# Mutating a minibinder against a pyridoxamine 5'-phosphate oxidase-like protein

The target was a pyridoxamine 5'-phosphate oxidase-like protein from Propionibacteriales.

Target sequence: MNAPIELSYDRCRELLSSAEVGRVALCTDSGPLIWPVNYSVVEDAIVFRTAPYSVLGARAWNSRLAFEVDRLDLERQQGWSVVATGDGEMIEDPDELAVIRTFRDPHPWAGGAARLLYVRLRWDGLTGRQLS

Starting binder: HKKSLQEVRAALKEAYEEIPDAEEAKRFLDESLARFREEHPDEPEKAELLASIVRAMKVVIRFLAAEKEEKERQ

This is the structural model for those sequences.
């Protein structure tokens, strides 16, 4: 069985750009919460969508966030994971939103009509591991 | 009848999902926050959370209004 290898920063960035669904975490007074989100990568930031009235929407843009994405093939003993950390912020500029929606829109698998708040995590920490 | 934070959030969600006139929606959001602050002066943390929600909803409403106006010009 192969031991995991720590990934370089540039490899983590490449892997982030290769996937479309990850998990965002933040801490509340009642403990941590995690949500799956569709995401994209824009200029060294994770961009995701949520409803503005949701718990994620209400808290994310003034919170420290963690984001994780992975792909594992246990049968072949291959895979990777990447974790990004940083502060969340709301994307408020209509021109920036229009560009993101045109070229980098996070594509929900289903039911995205209500999720029109765009939140950005500009990471200040990026780590990853690879099996094989 | 004083509305709890959760009751106000439910009303805002309903208003958001109906996609109302942008100026009417903004007024409803402002009035909802102002009323909550008046009715719950001892709960500044809840008022701040509600203010955060109102700010986020206004950003979405502004973007949707801009998209609607662009479509109507075409």
């Amino acid at each position: 069985m192969n031991a995991p290898i720590e990934l370089s920063y540039d490899r983590c960035r490449e892997l982030l750009s290769s996937a479309e669904v990850g998990r965002v975490a933040l801490c509340t007074d009642s403990g941590p919460l995690i949500w799956p989100v569709n995401y994209s990568v824009v200029e060294d930031a994770i961009v995701f969508r949520t409803a503005p009235y949701s718990v994620l929407g209400a808290r994310a843009w003034n919170s420290r966030l963690a984001f994780e994405v992975d792909r594992l093939d246990l049968e072949r003993q291959q895979g990777w994971s990447v974790v990004a950390t940083g502060d969340g912020e709301m994307i408020e500029d209509p021109d920036e939103l229009a560009v993101i929606r045109t070229f980098r829109d996070p594509h929900p698998w289903a039911g995205g009509a209500a999720r029109l708040l765009y939140v950005r995590l500009r990471w200040d920490g990026l780590t990853g591991r690879q099996l094989s | 009848h004083k509305k709890s934070l959760q009751e106000v959030r439910a009303a805002l969600k309903e208003a958001y999902e109906e996609i109302p006139d942008a100026e009417e929606a903004k007024r409803f959001l402002d009035e909802s926050l102002a009323r909550f602050r008046e009715e719950h002066p001892d709960e500044p943390e809840k008022a701040e959370l509600l203010a955060s929600i109102v700010r986020a909803m206004k950003v979405v409403i502004r973007f949707l209004a801009a998209e609607k106006e662009e479509k109507e010009r075409q």

All structures were computer models, and the effects on binding were predicted from their interfaces rather than measured.

## 1. R9Y

R9Y, in the binder's first helix, was predicted to impair binding, so the starting design remained the reference. Arg9 had hydrogen-bonded to the backbone of Tyr53, in a target loop. Tyr9 kept that bond and also leaned against the same residue, as did binder Met57, while binder Leu49 lost touch with target Ala58. The local contacts did not explain the loss.

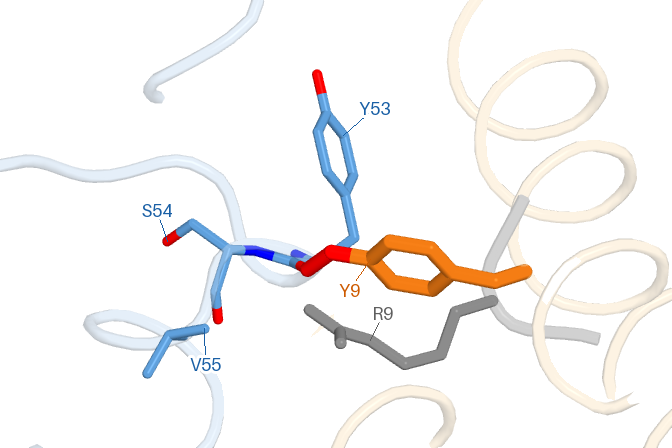
R9Y beside target Tyr53, Ser54 and Val55, with the old side chain gray, the new one orange and target residues blue. Here and below, any dashes link polar atoms that lie close in one sampled model; a bond that most other predictions lack is treated as absent in the text.

## 2. Q6E, S52H and F63L

With Q6E, S52H and F63L together, the candidate was predicted to bind more tightly, and it became the reference. In the binder's third helix, His52 retained serine's contact with target Trp61 and reached on to form a hydrogen bond with target Asn62. Leu63 lay against target Leu97 and Arg101, as phenylalanine had. Position 6, in the first helix, made no lasting contact either way. The histidine's longer polar reach was a plausible cause, but none of these mutations was tested alone.

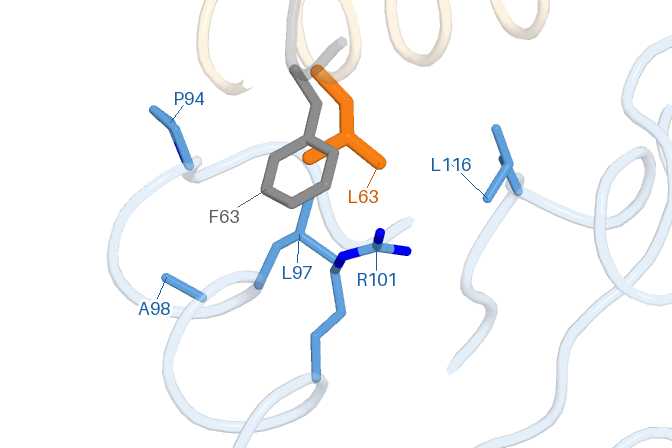
F63L among target Pro94, Leu97, Ala98, Arg101 and Leu116.

## 3. R9E

R9E gave a predicted loss and was dropped. Glutamate cannot donate a hydrogen bond as arginine does, and binder position 9 no longer engaged target Tyr53. A few contacts formed elsewhere, but others disappeared, including the bond from binder His52 to target Asn62. Since tyrosine had kept the backbone bond and also fared worse, arginine's length or positive charge may have mattered too.

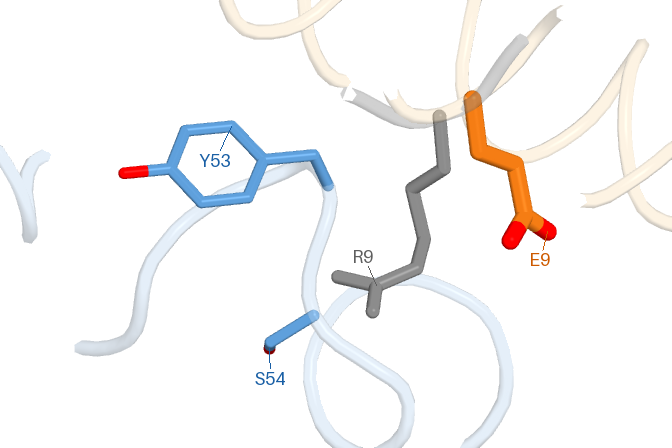
R9E near target Tyr53 and Ser54.

## 4. L49Y

L49Y was predicted to improve binding and was carried into the reference. In the binder's third helix, both leucine and tyrosine rested against Ala58 and Arg59 of a target helix. With the partners unchanged, the benefit probably came from a better fit: a broad aromatic ring can cover an alanine and lie alongside an arginine side chain.

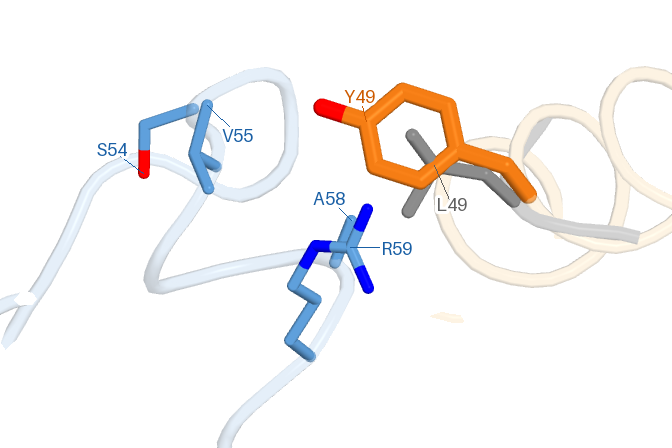
L49Y beside target Ser54, Val55, Ala58 and Arg59.

## 5. A10D

A10D was predicted to be advantageous, making this candidate the new reference. Neither alanine nor aspartate at this first-helix position touched the target consistently. The only new contact was far away, between binder Ala66 and target Pro94. An indirect effect on charge or on the binder's seating was possible, but no direct interaction accounted for the gain.

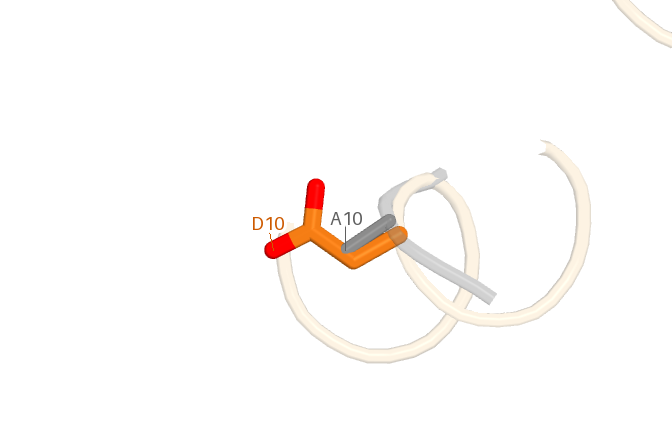
A10D on the binder, with no target residue close enough to be drawn.

## 6. K13F

The K13F candidate was predicted to bind much more weakly and was discarded. Lys13, in the first helix, had lain against target Tyr53, and phenylalanine did the same. In the third helix, binder Leu63 and Ala66 both left target Pro94, with Leu63 meeting target Arg101. The rigid ring may have fitted less well than lysine's flexible, charged chain, altering how the binder sat.

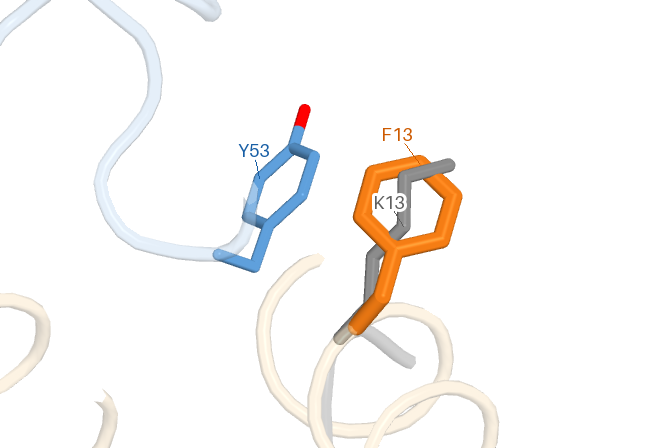
K13F next to target Tyr53.

## 7. K13E

Reversing the same charge with K13E was predicted to be damaging, and Lys13 stayed. Glu13 still touched target Tyr53, and binder Tyr16 gained a hydrogen bond to the backbone of target Ala114. However, the contacts with target Pro94 vanished again, and binder Glu45 came near the like-charged target Asp29. Both replacements removed a positive charge, suggesting that lysine offered more than contact alone.

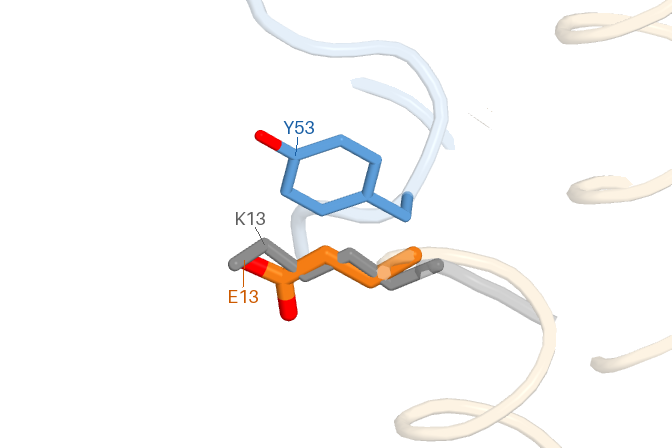
K13E next to target Tyr53.

## 8. I53K

A large predicted loss followed I53K, which was not kept. Binder Ile53, in the third helix, had nestled against target Tyr53 and Ala58. With lysine there, the binder could not be placed reliably on the target, so its contacts were unknown. Forcing a charge into a hydrophobic patch was the likely problem.

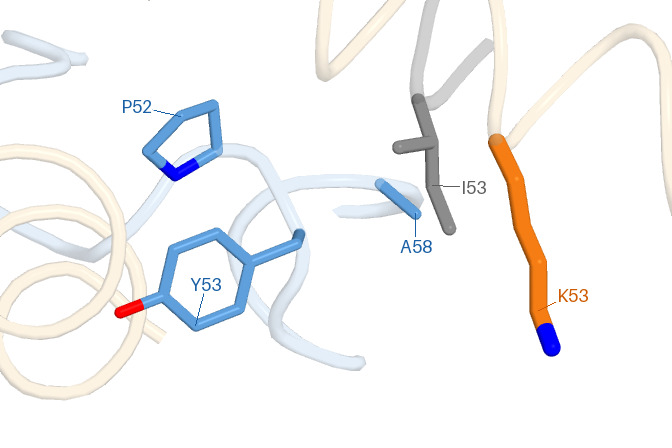
I53K laid onto the earlier design's pose, with target Pro52, Tyr53 and Ala58.

## 9. V59P

V59P was predicted to weaken binding and was set aside. Proline preserved valine's contacts with target Met90 and Glu92, but binder Ile53 left target Ala58, binder His52 lost its hydrogen bond, and binder Leu63 traded target Pro94 for Arg101. Proline lacks the backbone NH that a helix needs, so it may have distorted the third helix on both sides of the mutation.

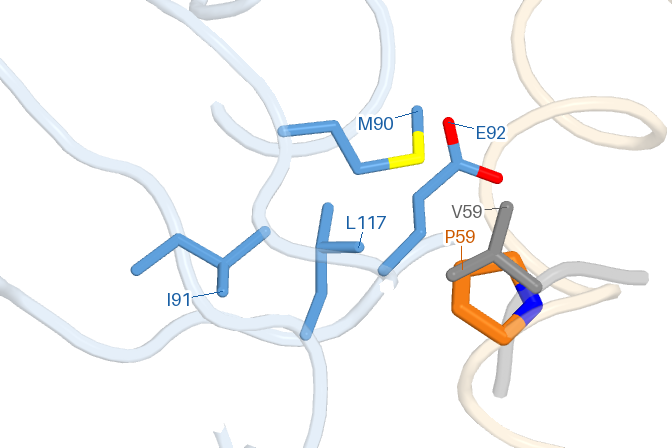
V59P facing target Met90, Ile91, Glu92 and Leu117.

## 10. Y49L

The reversion Y49L was predicted to impair binding severely, so the reference kept its tyrosine. Leucine again touched target Ala58 and Arg59, while binder Leu63 and Ala66, farther along the helix, came away from target Pro94. The comparison had now favored tyrosine in both directions, supporting the idea that its larger surface helped seat the helix.

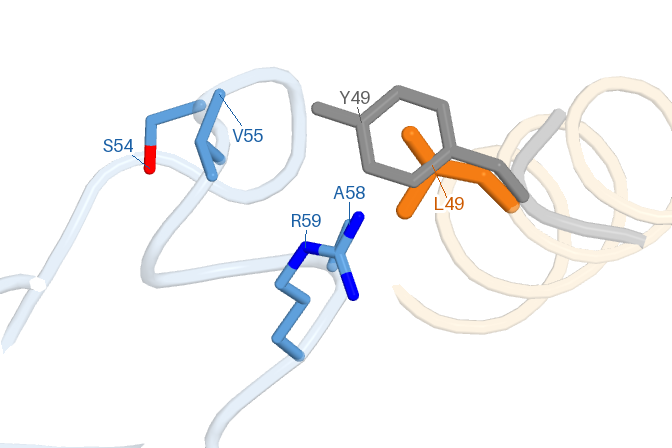
Y49L beside target Ser54, Val55, Ala58 and Arg59.

## 11. L63E

L63E was predicted to be highly damaging and was rejected. Binder Leu63 had covered target Pro94 and Leu97. Glutamate instead formed a salt bridge with target Arg101, and the binder shifted. Binder Glu67 lost its own bridge to Arg101, binder Arg62 lost its bridge to target Glu92, and binder Ala66 left Pro94. The new ion pair apparently could not repay the lost hydrophobic contact and displaced salt bridges.

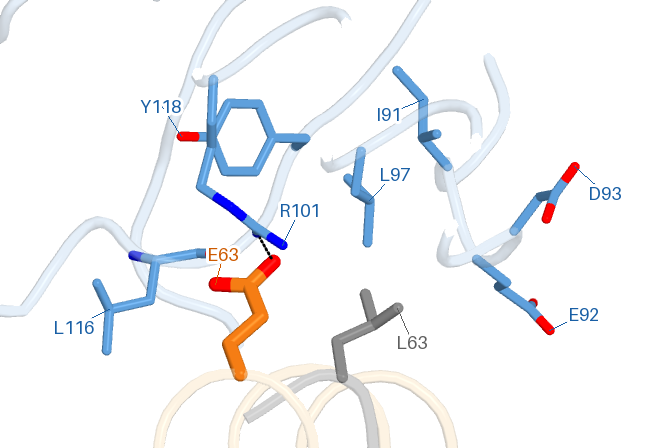
L63E with target residues including Glu92, Leu97, Arg101 and Leu116.

## 12. Y16H, H52S and A56F

Combining Y16H, H52S and A56F produced a large predicted loss, and none was retained. No dependable bound arrangement emerged. In the reference, Tyr16 of the first helix had touched target Pro52 and Tyr53, His52 had hydrogen-bonded to target Asn62, and Ala56 of the third helix had fitted against target Pro52 and Leu117. Phenylalanine may have overfilled the alanine's space, but the two smaller replacements could also have been responsible.

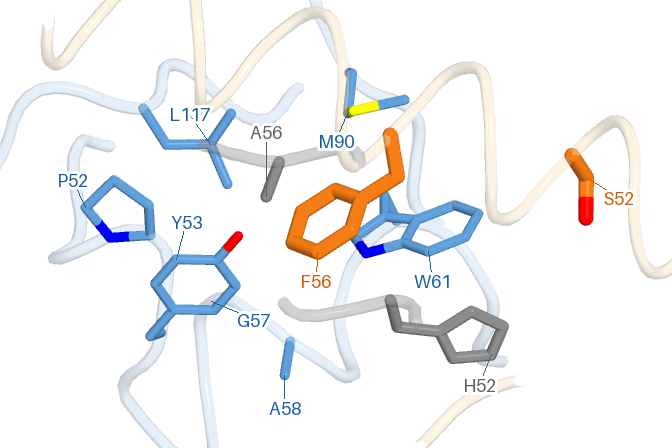
A56F and H52S with target residues including Pro52, Ala58, Trp61 and Leu117.

## 13. Y16N

With Y16N, the binder was predicted to bind far more weakly, and Tyr16 was retained. The short, polar asparagine made no stable contact where the ring had met target Pro52 and Tyr53. Binder Met57 also lost target Tyr53, and the contacts with target Pro94 disappeared. The ring seemed to support the interface beyond its immediate neighbors.

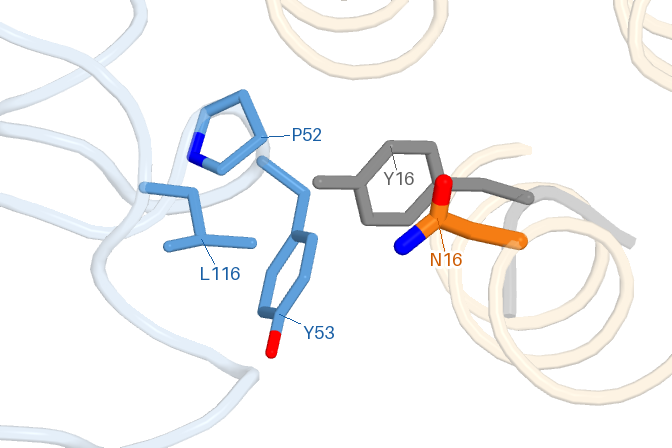
Y16N near target Pro52, Tyr53 and Leu116.

## 14. A66M

A66M led to a predicted loss and left the reference unchanged. Late in the third helix, methionine touched target Pro94 as alanine had. However, binder Leu63 moved from Pro94 to target Arg101, binder Arg62 and His52 lost their salt bridge and hydrogen bond respectively, and binder Glu45 approached target Asp29. The extra bulk may have propped the helix away from its best position.

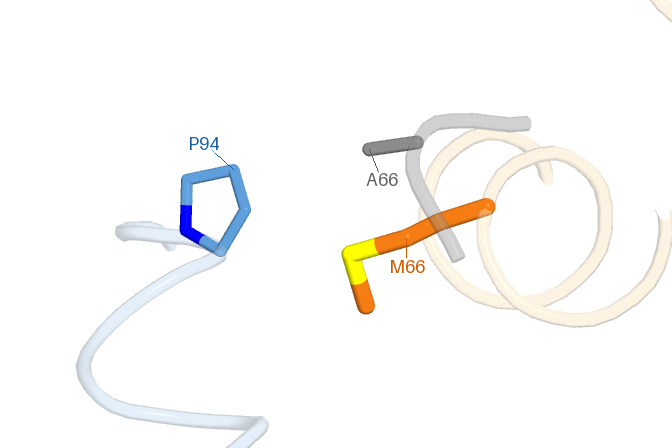
A66M against target Pro94.

## 15. Y16I, A56M and V59E

Together, Y16I, A56M and V59E were predicted to impair binding greatly, and all were dropped. The modelled placement was too uncertain to assign contacts. On the binder, Ile16 removed the ring that had met target Pro52 and Tyr53, Met56 added bulk where alanine had met target Pro52 and Leu117, and Glu59 put an acid where valine had touched target Glu92. Each was a plausible liability, and their effects could not be separated.

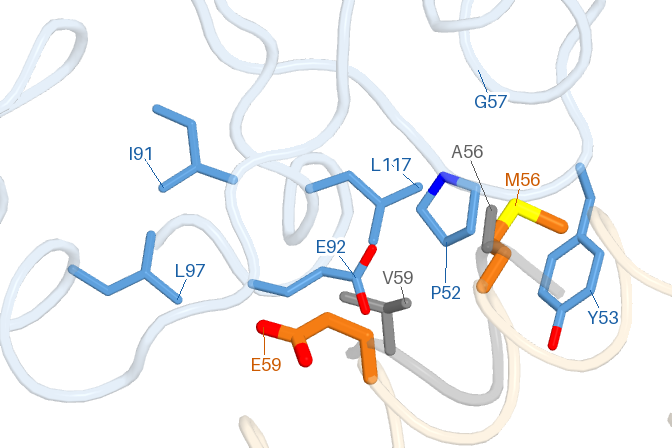
A56M and V59E with target residues including Pro52, Glu92 and Leu117.

## 16. K13R, R27A and I53Q

The candidate carrying K13R, R27A and I53Q was predicted to bind much more weakly and was not adopted. Binder Arg13 still touched target Tyr53, and position 27, in the second helix, stayed out of the interface. Binder Gln53 kept target Tyr53 but lost Ala58. The salt bridge from binder Arg62 and the contacts with target Pro94 also went. A polar residue at binder position 53 was a reasonable suspect after I53K, although the accompanying mutations left this unproven.

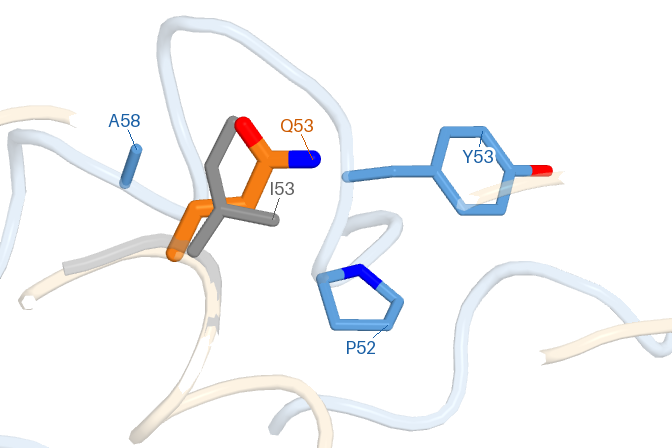
I53Q beside target Pro52, Tyr53 and Ala58.

## 17. R62L

R62L was predicted to be damaging, so arginine stayed. In the third helix, binder Arg62 had formed a salt bridge with target Glu92, whereas leucine found no regular partner. No other contacts changed, which pointed to the missing ion pair as the cause.

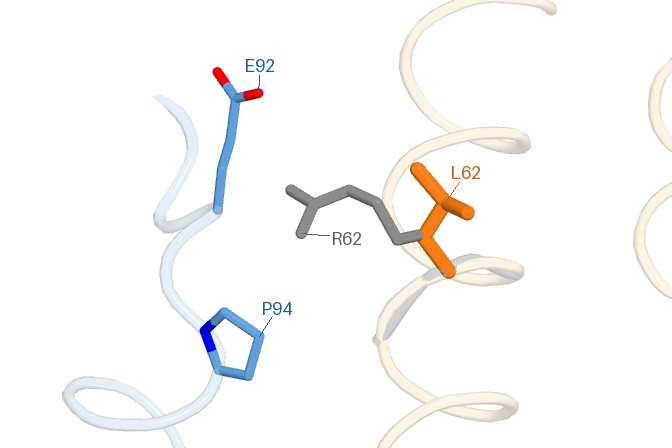
R62L near target Glu92 and Pro94.

## The best design and what the predictions favored

Candidate 5 was the best overall, carrying Q6E, A10D, L49Y, S52H and F63L. It had a confidently modelled interface and was predicted to bind much more tightly than the starting design.

Final binder: HKKSLEEVRDALKEAYEEIPDAEEAKRFLDESLARFREEHPDEPEKAEYLAHIVRAMKVVIRLLAAEKEEKERQ

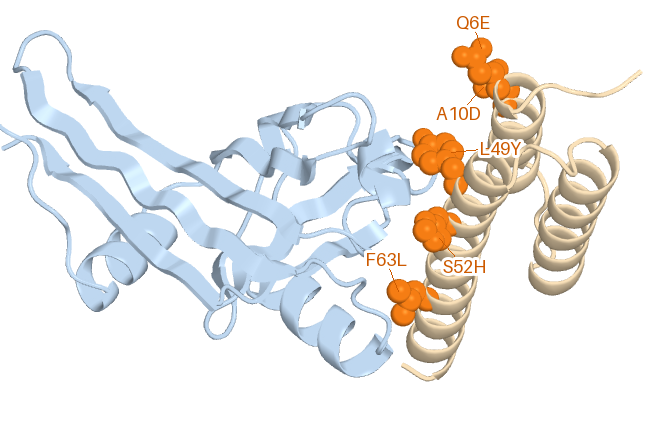
The final complex, with the target pale blue, the binder pale orange and side chains that differ from the start shown as orange spheres.

The predictions favored a hydrophobic center around target Pro52, Tyr53, Ala58 and Leu117. The binder's third helix supplied Ile53 and a small Ala56, along with Met57 and Val60, which were never varied. From the first helix, an aromatic Tyr16 and a flexible, positive Lys13 flanked target Tyr53. Arg9 was preferred to both replacements, although it made no steady contact in the final model.

At one end of the third helix, the models favored tyrosine at 49 over target Ala58 and Arg59, with His52, never tested alone, bonding to target Asn62. Toward the other end, they favored Val59 against target Met90, a hydrophobic residue at 63 over target Pro94 and Leu97, and a small one at 66. Charges suited the rim, where binder Arg55 and Arg62 paired with target Glu92, and binder Glu67 with target Arg101.

On the binder, the predictions argued against a charge at 53 or 63, proline at 59, bulk at 66, and loss of the rings at 16 and 49 or the arginine at 62. Large residues at 56 also looked risky, though they were only tried alongside other mutations.